User: The target is archaeal elongation factor 1-beta.

Target sequence: MGDVIVLIRVMPEDVGTDIEAIREEVKKRIPEGVRLRGLETKDIAFGLKAINVVVQMKDGAGGPDAVQQSFEKIPHVQSAEIMDMGLL

Starting antibody Fv, numbered sequentially along each chain: VH: QVQLVQSGAEVKKPGASVKVSCETSGYTFTDYGYSWVRQAPGHGLEWMGWIGKFLGFTNYAQKLQGRVTMTTDTSTSTAYMELRSLRSDDTAVYYCARNQDFWSPFDYWGQGTLVTVSS VL: DIQMTQSPSSVSASVGDRVTITCRASQGIDKFLAWFQHKPGKAPKLLIYAASNLQSGVPSRFSGSGSGTDFTLTISSLQPEDFATYYCQQGYLLTRTFGQGTRLEIK

Advisor: All structures and outcomes here come from comparing predicted interfaces, not from measurement.

User: What does heavy F54N/L55P/W103F do?

Advisor: Heavy Phe54 grazes target Met83, Leu55 rests on it, and Trp103 covers target Ile5, Gly86 and Leu88. Predicted binding is about unchanged, so the start remains the reference. Asn54 still grazes Met83, Pro55 loses contact, and Phe103 meets target Ile5, Leu7 and Val54, perhaps trading one hydrophobic contact for another.

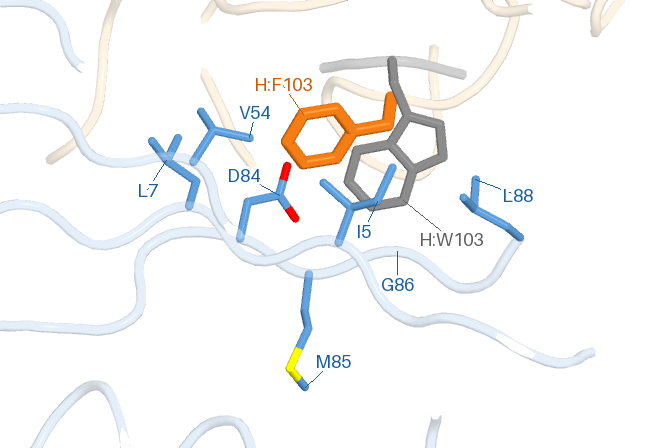
Heavy W103F, old side chain gray and new orange, with target residues including Ile5, Leu7 and Leu88 in blue. Dashes in these pictures mark polar contacts in a single prediction; the text counts only contacts that most of the models share.

User: And heavy L55E/F57W with light T95S?

Advisor: Leu55 touches target Met83, Phe57 spans target Leu7, Asn52 and Met83, and Thr95 brushes target Glu40. This candidate is a comparable predicted binder and is not kept. Trp57 retains Leu7 and Met83, while Glu55 and Ser95 lack stable contacts. Keeping an aromatic ring may preserve enough packing.

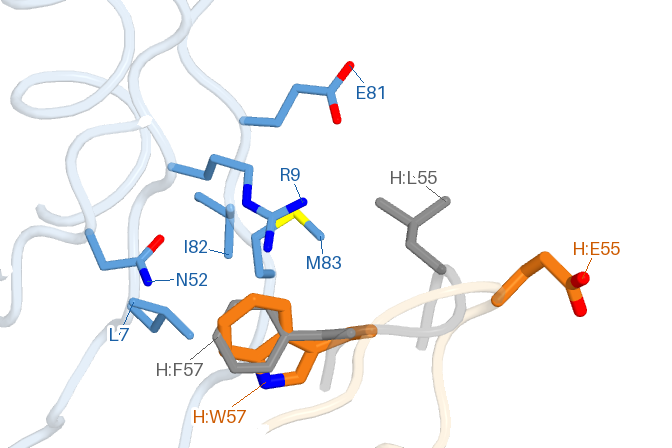
Heavy L55E/F57W near target Leu7, Asn52 and Met83.

User: What about heavy F54V with light L94K?

Advisor: Phe54 only skims target Met83, whereas Leu94 nestles among target Leu7, Glu40, Asn52 and Val54. The result is a far poorer predicted binder. No reliable pose emerges, though burying lysine's charge in a partly hydrophobic site is a plausible cost.

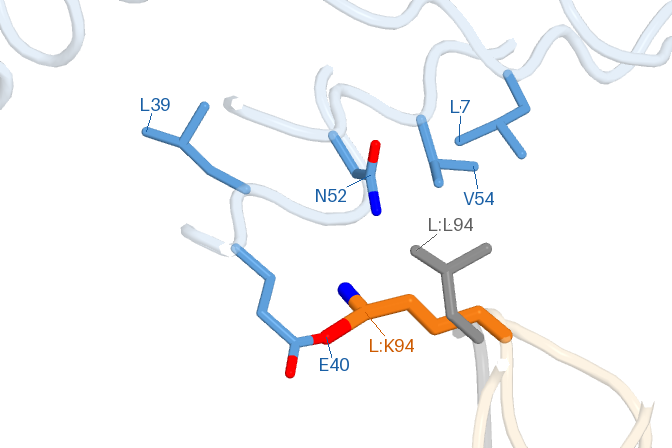
Light L94K with target Leu7, Glu40, Asn52 and Val54.

User: How does heavy F102S/W103S fare?

Advisor: In CDR-H3, Phe102 lies against target Ile5, Leu7, Val54 and Asp84, and Trp103 against target Ile5, Gly86 and Leu88. Replacing both makes a much poorer predicted binder. Ser102 keeps a backbone hydrogen bond to Asp84 and Ser103 bonds to target Arg37, but these probably cannot replace the lost hydrophobic cover.

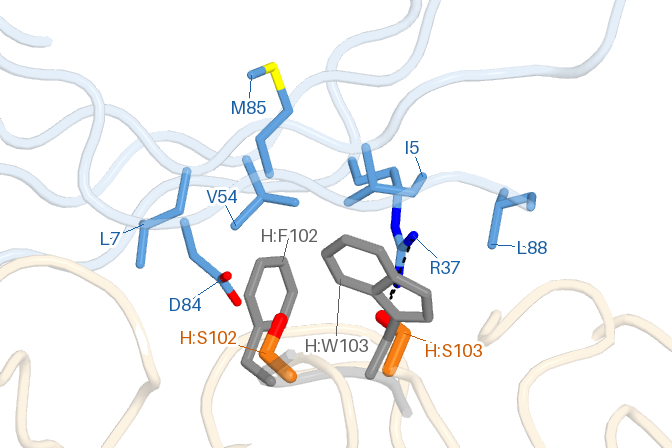
Heavy F102S/W103S near target Ile5, Leu7, Arg37 and Asp84.

User: And heavy D101E with light D30K?

Advisor: Asp101 sits against the like-charged target Asp84, and Asp30 forms a salt bridge with target Arg35. This is a far poorer predicted binder, with no dependable pose. Lys30 may repel Arg35 while Glu101 preserves the acidic conflict, but neither effect is isolated.

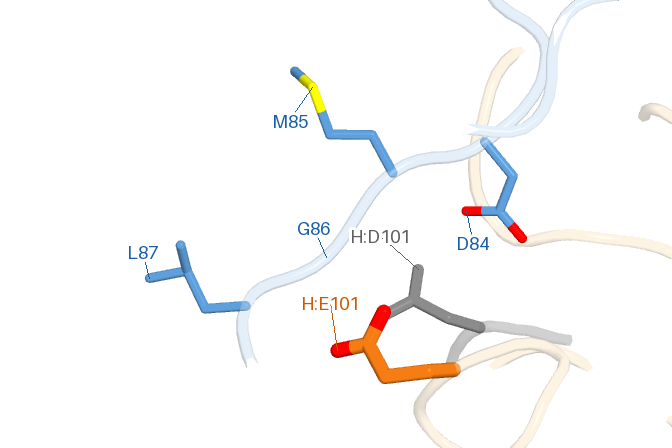
Heavy D101E with target Asp84, Met85 and Gly86.

User: What happens with heavy F57E and light L94N?

Advisor: Phe57 and Leu94 both lean on target Leu7 and Asn52, among others. The swaps yield a much poorer predicted binder. Its placement is uncertain; plausibly, two polar side chains suit the surface around Leu7 badly.

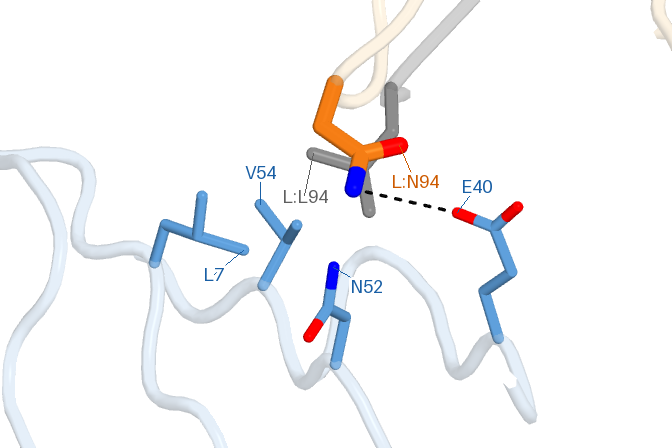
Light L94N with target Leu7, Glu40, Asn52 and Val54.

User: What about heavy D31S/F102I?

Advisor: Asp31 has no lasting contact, while Phe102 covers target Ile5, Leu7, Val54 and Asp84. A better predicted binder results and becomes the reference. Ile102 keeps only the backbone bond to Asp84, and heavy Trp103 shifts from target Gly86 and Leu88 onto Val6, Leu7 and Val54. A smaller neighbour may let the tryptophan settle there, although Ser31 could contribute.

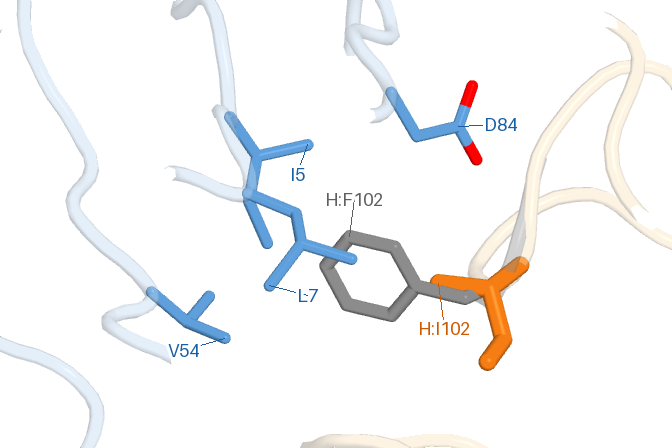
Heavy F102I near target Ile5, Leu7, Val54 and Asp84.

User: And heavy L55N/D101S?

Advisor: Leu55 touches target Met83, and Asp101 now rests on target Gly86. This candidate is a better predicted binder and takes over as reference. Asn55 has no stable contact, Ser101 skims target Asp84 through Gly86, and heavy Lys53 gains a hydrogen bond to target Met85's backbone. Removing a negative charge near Asp84 may help.

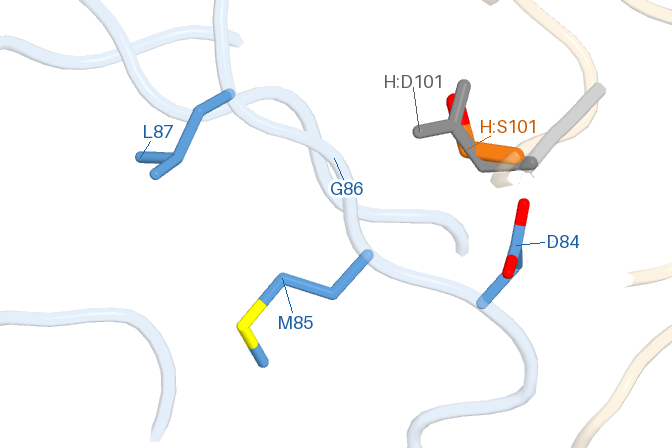
Heavy D101S beside target Asp84, Met85 and Gly86.

User: How about heavy S101R with light L94I?

Advisor: Ser101 makes only glancing contacts, while Leu94 meets target Leu7, Glu40, Asn52 and Val54. Together the swaps give a far poorer predicted binder. Arg101 bonds to target Asp84 and Met85, but heavy Lys53 loses both links, and Ile94 misses Val54. Competition between the cations or isoleucine's different branching could be responsible.

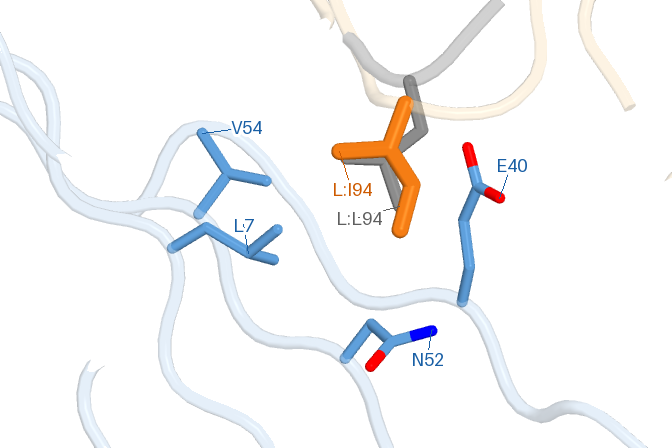
Light L94I near target Leu7, Glu40, Asn52 and Val54.

User: What does heavy I102A with light D30E/L94A do?

Advisor: Ile102 bonds through its backbone to target Asp84, Asp30 now hardly reaches target Arg35, and Leu94 occupies the site beside target Leu7. This is a better predicted binder and the new reference. Ala102 keeps its bond, the longer Glu30 forms a salt bridge with Arg35, and Ala94 touches Leu7 while its backbone bonds to target Glu40. Smaller side chains may allow a closer approach, though no single swap can be credited.

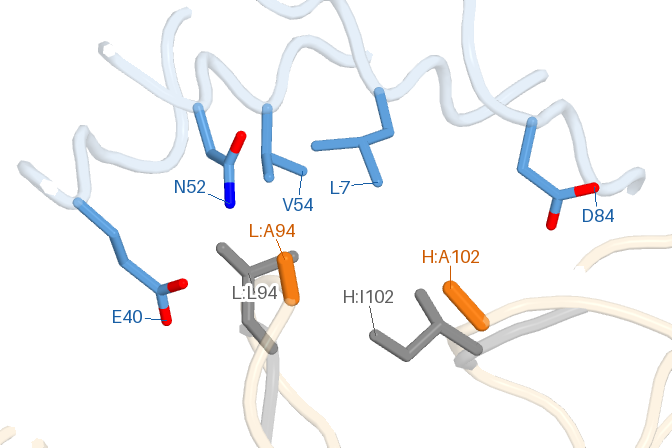
Light L94A and heavy I102A near target Leu7, Glu40 and Asp84.

User: And heavy F57E/T58I?

Advisor: Phe57 now lies along target Glu81, Ile82 and Met83, and Thr58 brushes target Arg9 and Met83. The pair makes a poorer predicted binder. Ile58 gains a backbone bond to Arg9, but Glu57 packs only against Met83 and sits near Glu81, which likely repels it.

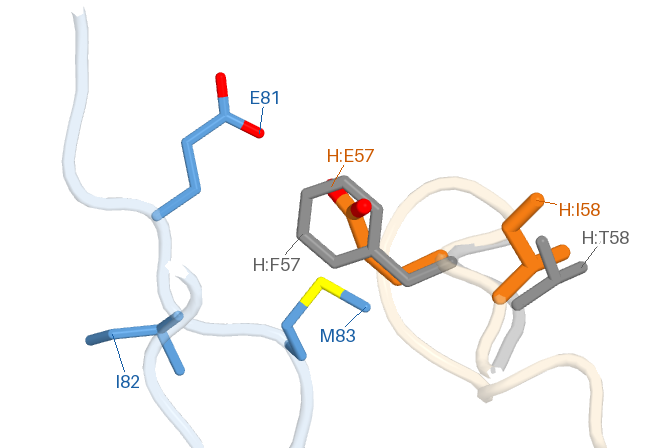
Heavy F57E/T58I beside target Glu81, Ile82 and Met83.

User: What about heavy F54I with light A94L?

Advisor: Phe54 covers target Met83 through Met85, and Ala94 contacts target Leu7 and Glu40. Predicted binding stays about level, and the reference stands. Ile54 covers target Ile82 through Asp84, and Leu94 regains target Asn52 and Val54 but loses the Glu40 bond. Added packing may offset lost hydrogen bonds.

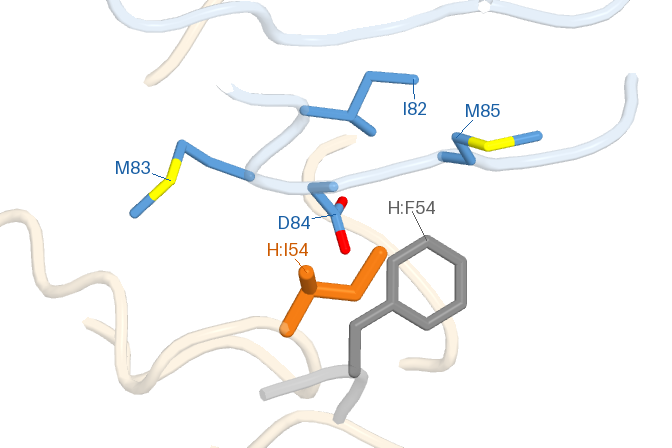
Heavy F54I beside target Ile82 through Met85.

User: How does heavy S101H with light F32H/Y92D fare?

Advisor: Ser101 skims target Asp84 through Gly86, Phe32 touches target Ile5, Arg37 and Leu88, and Tyr92 lies against Arg37. The candidate is a poorer predicted binder. His101 hydrogen-bonds to Asp84 and His32 to Arg37, but His32 leaves Ile5 and Leu88, and Asp92 keeps only a backbone bond to Arg37. Lost aromatic packing probably outweighs the new bonds.

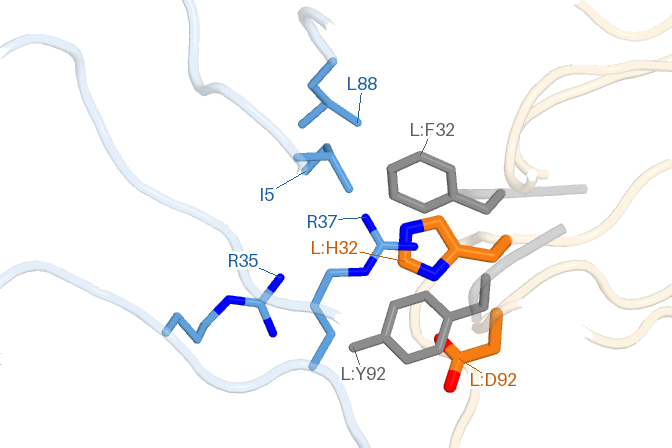
Light F32H/Y92D near target Ile5, Arg35, Arg37 and Leu88.

User: And heavy K53R with light L93Q?

Advisor: Lys53 bonds to target Asp84 and Met85, while Leu93 spans target Arg37, Gly38, Glu40 and Val54. A much poorer predicted binder results. Arg53 keeps both bonds, but Gln93 retains only Glu40, which suggests lost leucine packing as the cause without clearing the arginine.

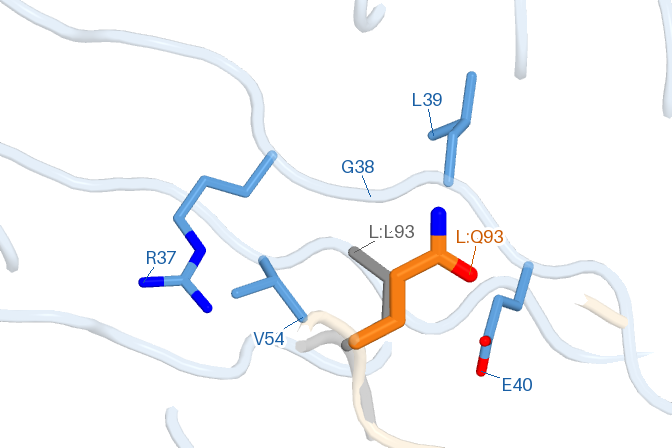
Light L93Q near target Arg37, Gly38, Glu40 and Val54.

User: What about heavy N59D with light L93A?

Advisor: Asn59 hydrogen-bonds to target Arg9 and Asn52, and Leu93 lies across the strand around target Gly38. This too is a far poorer predicted binder. Asp59 keeps Asn52 and forms a salt bridge with target Lys42, but Ala93 loses contact, and light Ala94 and Thr95 lose their backbone bonds to target Glu40. Leucine may brace this loop.

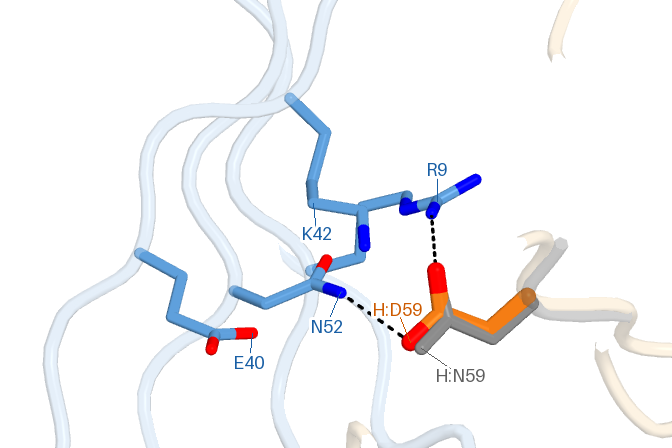
Heavy N59D near target Arg9, Lys42 and Asn52.

User: And heavy T58V/N59S with light Y92W?

Advisor: Thr58 grazes target Arg9 and Met83, Asn59 bonds to target Arg9 and Asn52, and Tyr92 holds target Arg37. Predicted binding hardly moves, so the swaps are not kept. Val58 loses contact and Ser59 just reaches target Lys42, while Trp92 preserves the packing and backbone bond to Arg37, suggesting either aromatic serves.

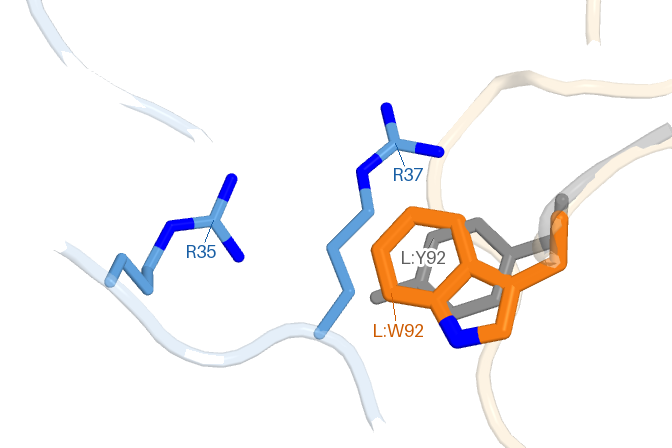
Light Y92W beside target Arg35 and Arg37.

User: Which design comes out best, and what does this target want?

Advisor: The best carries heavy D31S/L55N/D101S/F102A and light D30E/L94A. It is a far better predicted binder than the start, with a confidently modelled interface.

Its sequence: VH: QVQLVQSGAEVKKPGASVKVSCETSGYTFTSYGYSWVRQAPGHGLEWMGWIGKFNGFTNYAQKLQGRVTMTTDTSTSTAYMELRSLRSDDTAVYYCARNQSAWSPFDYWGQGTLVTVSS VL: DIQMTQSPSSVSASVGDRVTITCRASQGIEKFLAWFQHKPGKAPKLLIYAASNLQSGVPSRFSGSGSGTDFTLTISSLQPEDFATYYCQQGYLATRTFGQGTRLEIK

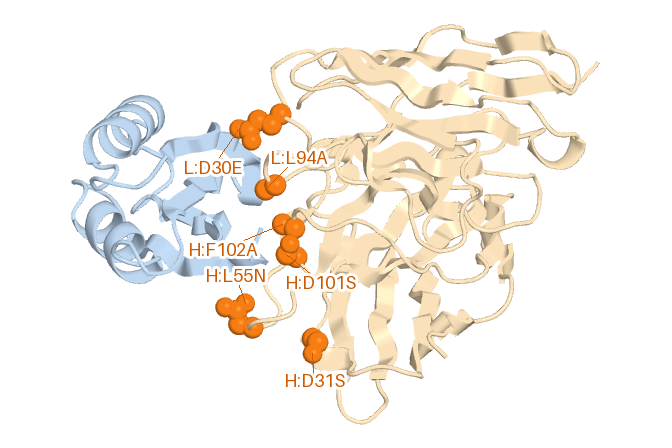
The final complex, target pale blue and binder pale orange, with side chains changed from the start as orange spheres.

The predictions favor a large aromatic at heavy 103 over target Ile5, Leu7 and Val54, beside a small residue at heavy 102 whose backbone bonds to target Asp84. That acid pairs with heavy Lys53, with a small neutral side chain nearby at heavy 101. A hydrophobic residue at heavy 54 and an aromatic at heavy 57 cover the strand around target Met83.

On the light chain, they favor an acid at 30 for target Arg35, aromatics at 32 and 92 around target Arg37, leucine at 93, and alanine or leucine at 94.

They disfavor an acid at heavy 57, acidic or bulky residues at heavy 101, a positive charge at light 30, and trading the central hydrophobic packing for polar contacts. Because the swaps come in groups, each positional preference remains an inference.